A phenylalanine sits midway along one helix of the target, a response regulator receiver domain-containing protein from Bacteroidota. A 94-residue minibinder lays its third and fourth helices against that face. Every structure and every effect on binding described here comes from computation, not experiment.

The target sequence: MVDLACIIDDDQIYVFGLRKLIDFHKYSKNLLVFKNGAEAIKYMKPLISTSEELPDVILLDINMPVMDGWQFLDEFVKIKPMIKKKITIYMVSSSIDQADIEKAKTYQEVSDFIVKPVKEADLAKILG

The starting binder: GEEEEEEEIDREIFKEMRKIFREILFNEKFDEETLEKYKKIVEEMAKKTKNPKLKLLIKFFIEFLELVYKERKEGKKISPSSFEFFFLELLKAR

Predicted complex (target, then binder):
């Protein structure tokens, strides 16, 4: 169980199911949800010195309107040096794209690439 | 025994939820009357279970029905994989 998990994903039906699965199994004490990277960055930037309000784990979708997952990562890398907590990011995608998998590996902050849907077994591994 | 009857009730509730789930998966247009019918069916069966985890899942299922109705009323197409996720991870988790 982590203290604060975060989902950045614009698919409302998928996010609904994922939130309920996390809550049902008690994989996280608290949960943040953002519909795009811009909302997530807007939340995180003023809190970079307040580590307890920042997530421990982020499930980051690639394809989103306004600011996609790659754009979020580029902004996150800029603020990460000022953050005093380890934040683990898992990239999620609805399809297997080797270019995306290889690109994800270039970000040291990304722990793994997961093909959607993120299943209960995946959640147990990354949050349990 | 009494425990076997309770498990049978719970299995019937899951069976009914899965039936409704499949009906909405294949019916891209369902109206408010159909939504209320599904909710009433599941709510009435929910009164029969003593399992607090199943009561919570039923609440989630009702919220899911409402969300699907709202998304389709707004003309949004819902990904089959998002439907499959809810079914496999929450309705089959038991």
């Amino acid at each position: 169980m982590v203290d604060l998990a975060c989902i950045i994903d614009d698919d409302q039906i998928y996010v609904f199911g994922l939130r309920k699965l996390i809550d049902f199994h008690k994989y996280s004490k608290n949960l943040l949800v953002f519909k795009n990277g811009a909302e997530a960055i807007k939340y995180m930037k003023p809190l970079i010195s307040t580590s307890e309000e920042l997530p421990d784990v982020i499930l980051l979708d690639i394809n989103m309107p306004v600011m996609d997952g790659w754009q979020f990562l580029d902004e996150f890398v800029k603020i990460k040096p000022m953050i005093k907590k380890k934040i683990t990011i898992y990239m999620v995608s609805s399809s297997i794209d080797q270019a995306d998998i290889e690109k994800a590996k270039t970000y040291q902050e990304v722990s793994d690439f997961i093909v959607k849907p993120v299943k209960e077994a995946d959640l147990a591994k990354i949050l349990g | 025994g009494e425990e076997e009857e309770e498990e049978e009730i719970d299995r019937e509730i899951f069976k009914e939820m899965r039936k409704i789930f499949r009906e909405i998966l294949f019916n891209e247009k369902f109206d408010e009357e159909t939504l209320e019918k599904y909710k009433k069916i599941v709510e009435e069966m929910a009164k029969k279970t003593k399992n607090p985890k199943l009561k919570l899942l039923i609440k989630f299922f009702i919220e899911f029905l409402e969300l699907v109705y709202k998304e389709r009323k707004e003309g949004k197409k819902i990904s089959p994989s998002s439907f499959e996720f809810f079914f496999l991870e929450l309705l089959k988790a038991r």

That phenylalanine is the target's F16, with I13 and Y14 toward one end of the helix and K20, L21 and F24 toward the other. Each mutant edits the template, meaning the best binder so far.

Q: Is binding predicted to be lost with E63G?

A: Yes, it declines sharply. The binder's E63, on helix 3, rests against target F16 and forms a salt bridge with target K20. Glycine can do neither and tends to loosen helices, which may explain why the mutant has no reliable pose. E63 stays.

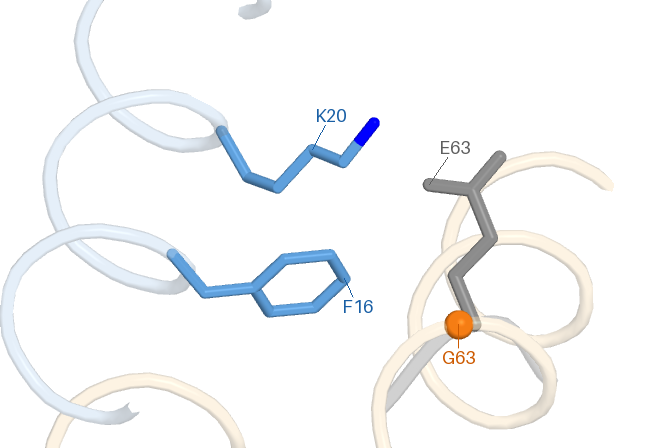
E63G beside target F16 and K20, with the old side chain gray, the new one orange and the target's residues blue. Throughout, dashed lines are the polar contacts of just the one model drawn; the description keeps to bonds found in a majority of the models.

Q: After E89I/L90E, is the binder expected to attach better than before?

A: No, it attaches less well, and its placement becomes uncertain. On helix 4, E89 touches target L21 and K119 and hydrogen-bonds to the backbone of target E120, while L90 leans on target K20 and L21. Isoleucine cannot make that bond, and glutamate brings charge to a greasy spot. Either could be responsible, and neither is kept.

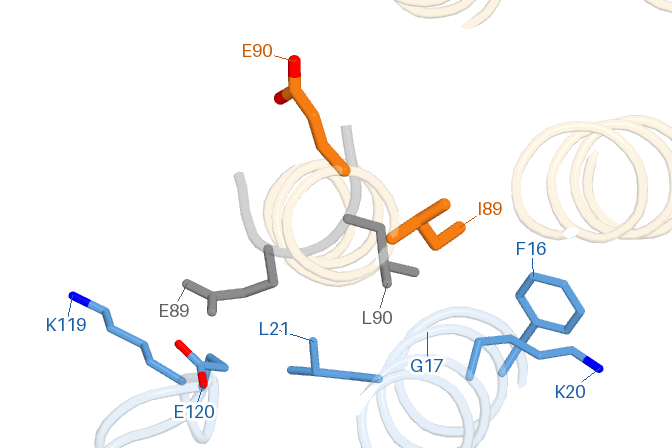
E89I/L90E laid onto the earlier design's pose, near target K20, L21, K119 and E120.

Q: Is L57Q/F64W a stronger or weaker predicted binder than the template?

A: Neither, it is about on par. On helix 3, tryptophan covers target F16 as F64 does. Glutamine gives up L57's contact with target F24, and the binder's K53 lets go of F24 too. The edits may be individually harmless or may cancel out. The template is unchanged.

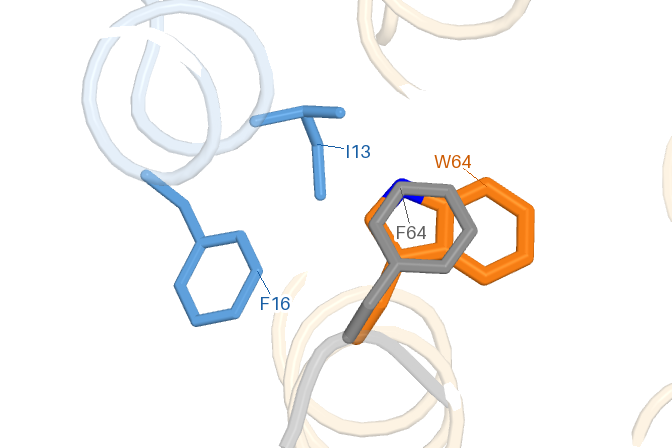
F64W beside target I13 and F16.

Q: Does F64D cost the binder predicted affinity?

A: Yes, a great deal, and no trustworthy pose remains. F64 lies against target F16, and a short, charged aspartate is probably a poor partner for that nonpolar ring. F64 is retained.

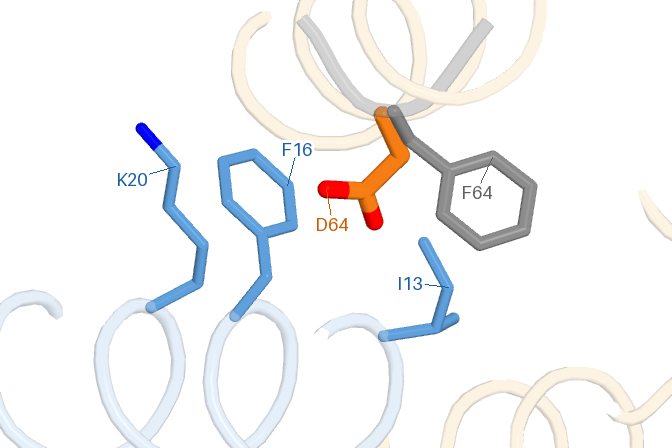
F64D with target I13, F16 and K20.

Q: Could you say whether E71H improves the modelled attachment?

A: No, it is about as before. Histidine at this helix 3 position touches target Q12 and I13 just as glutamate does, suggesting that the negative charge is dispensable. The edit is not adopted.

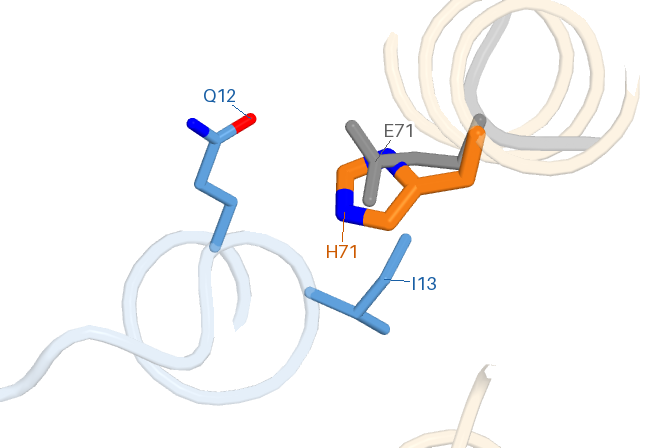
E71H next to target Q12 and I13.

Q: Is the S82I mutant predicted to bind more strongly or more weakly?

A: More weakly, with its pose in doubt. S82, on helix 4, hydrogen-bonds to target D11 and nestles against target I13 and Y14. Isoleucine is bulkier and has no hydroxyl, so it presumably suits this polar contact badly. Serine stays.

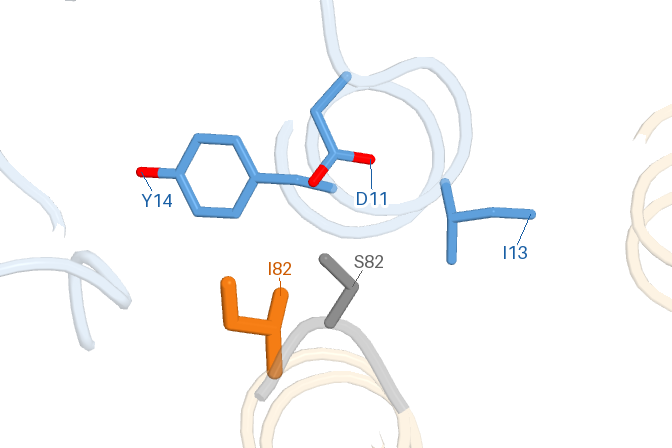
S82I among target D11, I13 and Y14.

Q: Is computed binding lost with F60Y?

A: No, it is gained. F60, on helix 3, lies against target K20 and F24. Tyrosine keeps both contacts and adds a hydrogen bond to target D23, the likely source of the gain. F60Y joins the template.

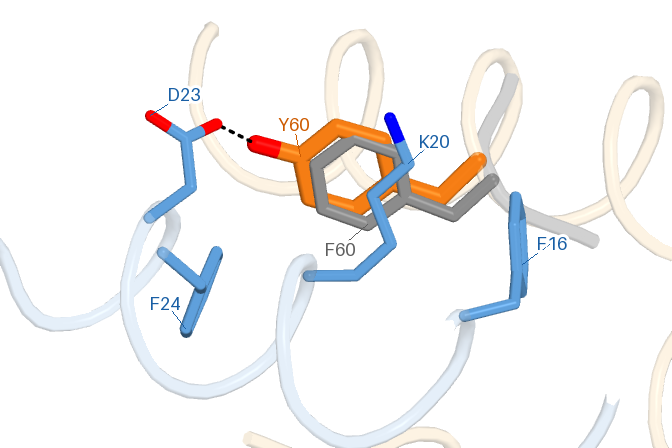
F60Y with target F16, K20, D23 and F24.

Q: After L57K, should the binder attach better, according to the prediction?

A: Yes, it attaches better. Like leucine, lysine rests on target F24, which its long hydrocarbon stem can do while its charge stays near water. Elsewhere, the binder's L90 picks up F24 and its E89 slips off target L21. These shifts do not clearly explain the gain. L57K is carried forward.

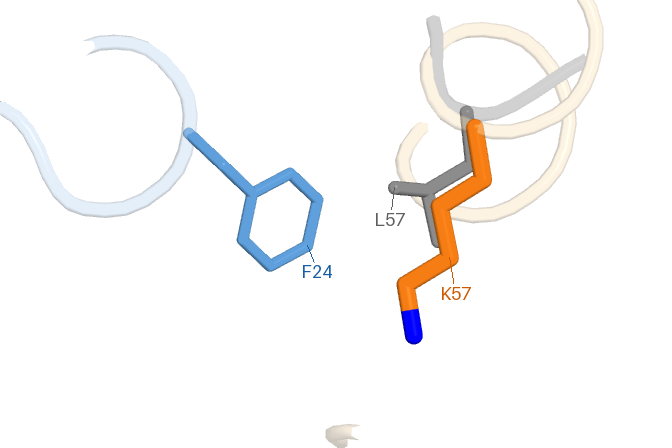
L57K against target F24.

Q: Is A93M a stronger or weaker binder in the model?

A: Neither, it roughly matches the template. A93, in the binder's tail, has no lasting contact, whereas methionine reaches target K20, L21 and F24. The binder's E89 regains L21, but its L90 loses F24, so methionine may partly just replace a neighbor's packing. Alanine remains.

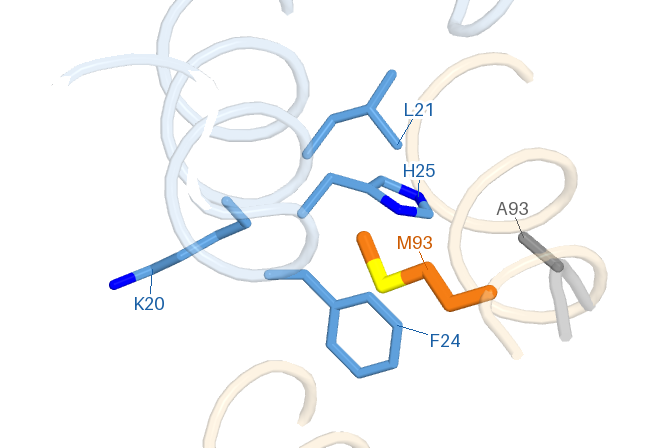
A93M near target K20, L21, F24 and H25.

Q: Does predicted binding fall with F85W?

A: Yes, it declines. F85, on helix 4, sits among target Y14, G17, L18, L21 and P117. Tryptophan loses L21 but keeps the rest and hydrogen-bonds to the backbone of target V118, while the binder's F86 gains target G17. The larger ring perhaps fits the hollow less well despite the new bond. F85 stays.

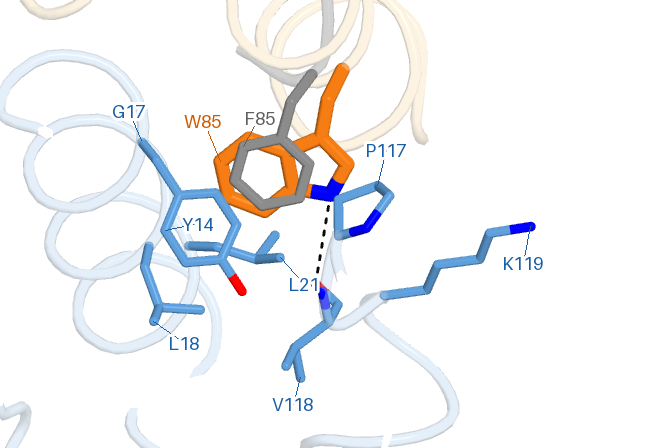
F85W amid target Y14, G17, L18, L21, P117 and V118.

Q: Could you say whether F64R gives better computed attachment?

A: No, it is far poorer, and the binder finds no dependable pose. Arginine takes away the ring that meets target F16. Since aspartate also fares badly, the position seems to prefer an aromatic to a charge of either sign. The edit is dropped.

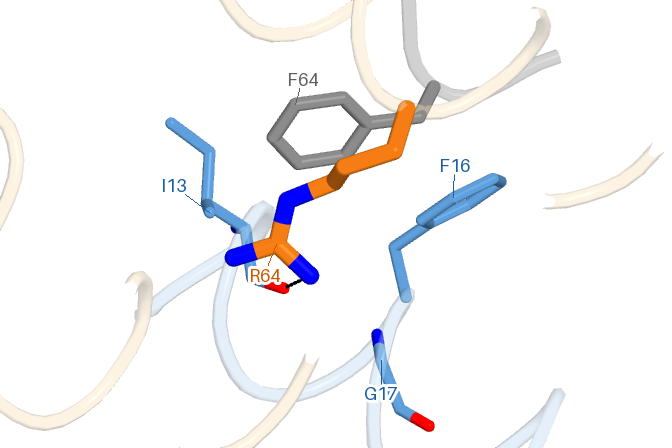
F64R beside target I13, F16 and G17.

Q: Is V68L expected to be stronger or weaker than the template?

A: Weaker. Valine and leucine at this helix 3 position both only graze target I13, so the contacts do not account for the decline. Valine is kept.

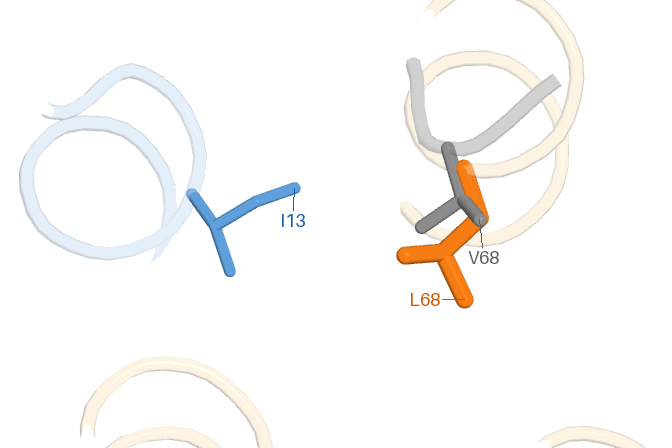
V68L near target I13.

Q: Is modelled binding lost with F64Y/L90I?

A: No, it improves. Tyrosine holds on to target F16 and also reaches target I13. Isoleucine keeps target K20 and L21 while trading target F24 for G17, and the binder's E89 touches L21 again. Closer packing along the target helix may be the reason, though neither edit can be credited alone. Both enter the template.

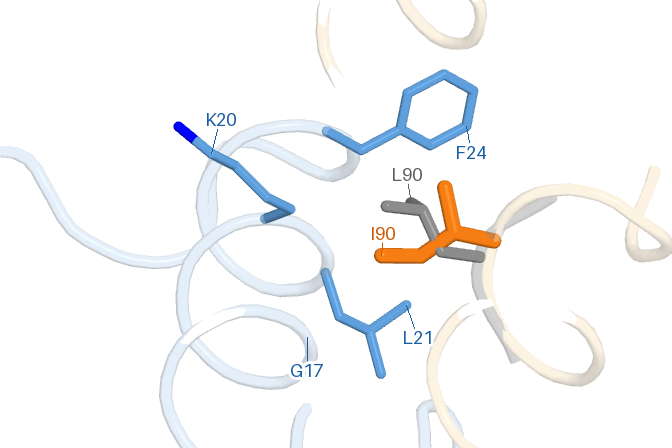
L90I with target G17, K20, L21 and F24.

Q: After S79N, is the binder predicted to hold on better?

A: No, about as before. This loop position only brushes target D11, whether serine or asparagine. The binder's F85 picks up target L21 in the mutant, to no evident benefit. S79 remains.

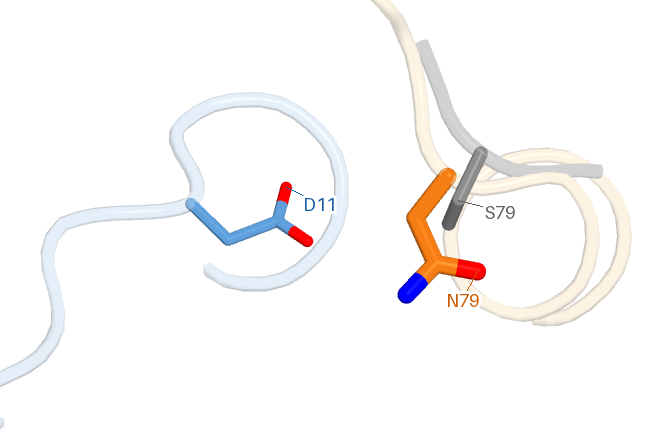
S79N near target D11.

Q: Is E71L a stronger or weaker computed binder?

A: Stronger. Leucine meets the same target residues as glutamate, Q12 and I13. Because histidine brings no gain here, the benefit probably comes from a fully nonpolar surface against I13 rather than from removing the charge alone. E71L is carried forward.

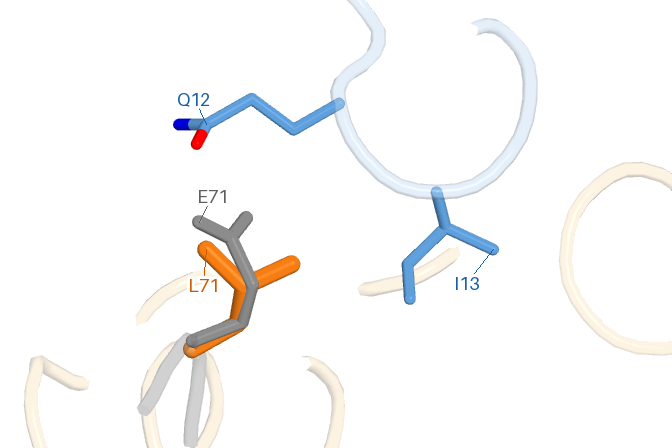
E71L against target Q12 and I13.

Q: Is predicted binding lost with S82I in the present template?

A: Yes, it drops steeply. S82 now touches target Y14 and still bonds to target D11. Isoleucine contacts both I13 and Y14 on the target but forfeits the hydrogen bond, and the added packing apparently cannot compensate. Serine stays.

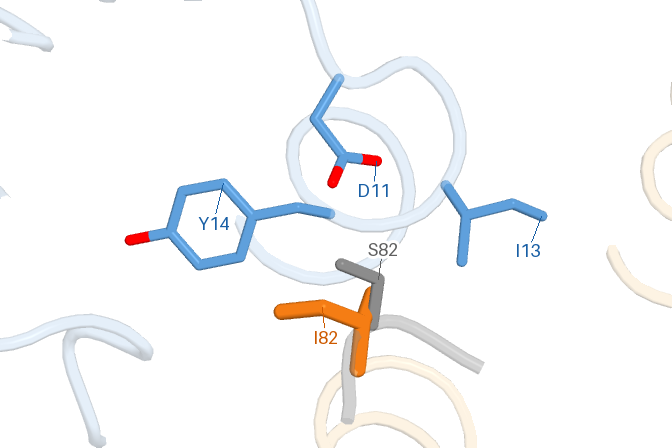
S82I beside target D11, I13 and Y14.

The best design carries L57K/F60Y/F64Y/E71L/L90I. It is predicted to bind far better than the starting binder, with a confidently modelled interface.

Its sequence: GEEEEEEEIDREIFKEMRKIFREILFNEKFDEETLEKYKKIVEEMAKKTKNPKLKLKIKYFIEYLELVYKLRKEGKKISPSSFEFFFLEILKAR

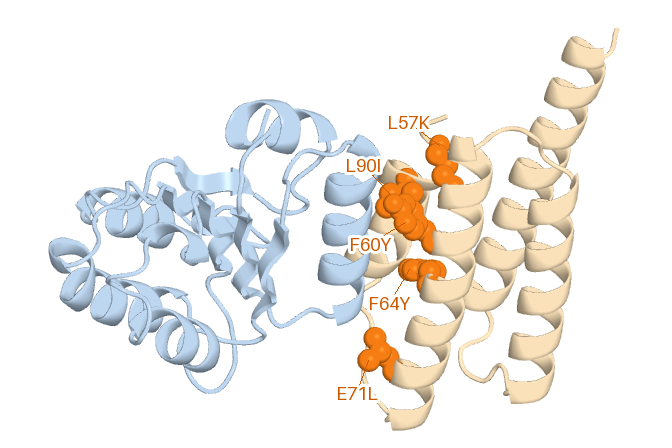
The final complex, with the target pale blue, the binder pale orange and the side chains that differ from the start as orange spheres.

The predictions favor a nonpolar core along the target helix. That means an aromatic at binder position 64 against target F16, leucine at 71 against target I13, and phenylalanine at 85 beside target Y14, L18 and P117. Isoleucine at 90, tested only together with tyrosine at 64, covers target G17, K20 and L21, and lysine at 57 suits target F24.

Around that core, they favor polar partners on the binder: Y60 for target D23, E63 for target K20, and S82 for target D11. E89, bonded to the backbone of target E120, is worth keeping on less direct evidence. They disfavor charge at 64, glycine at 63, leucine at 68, isoleucine at 82, tryptophan at 85 and the E89I/L90E pair.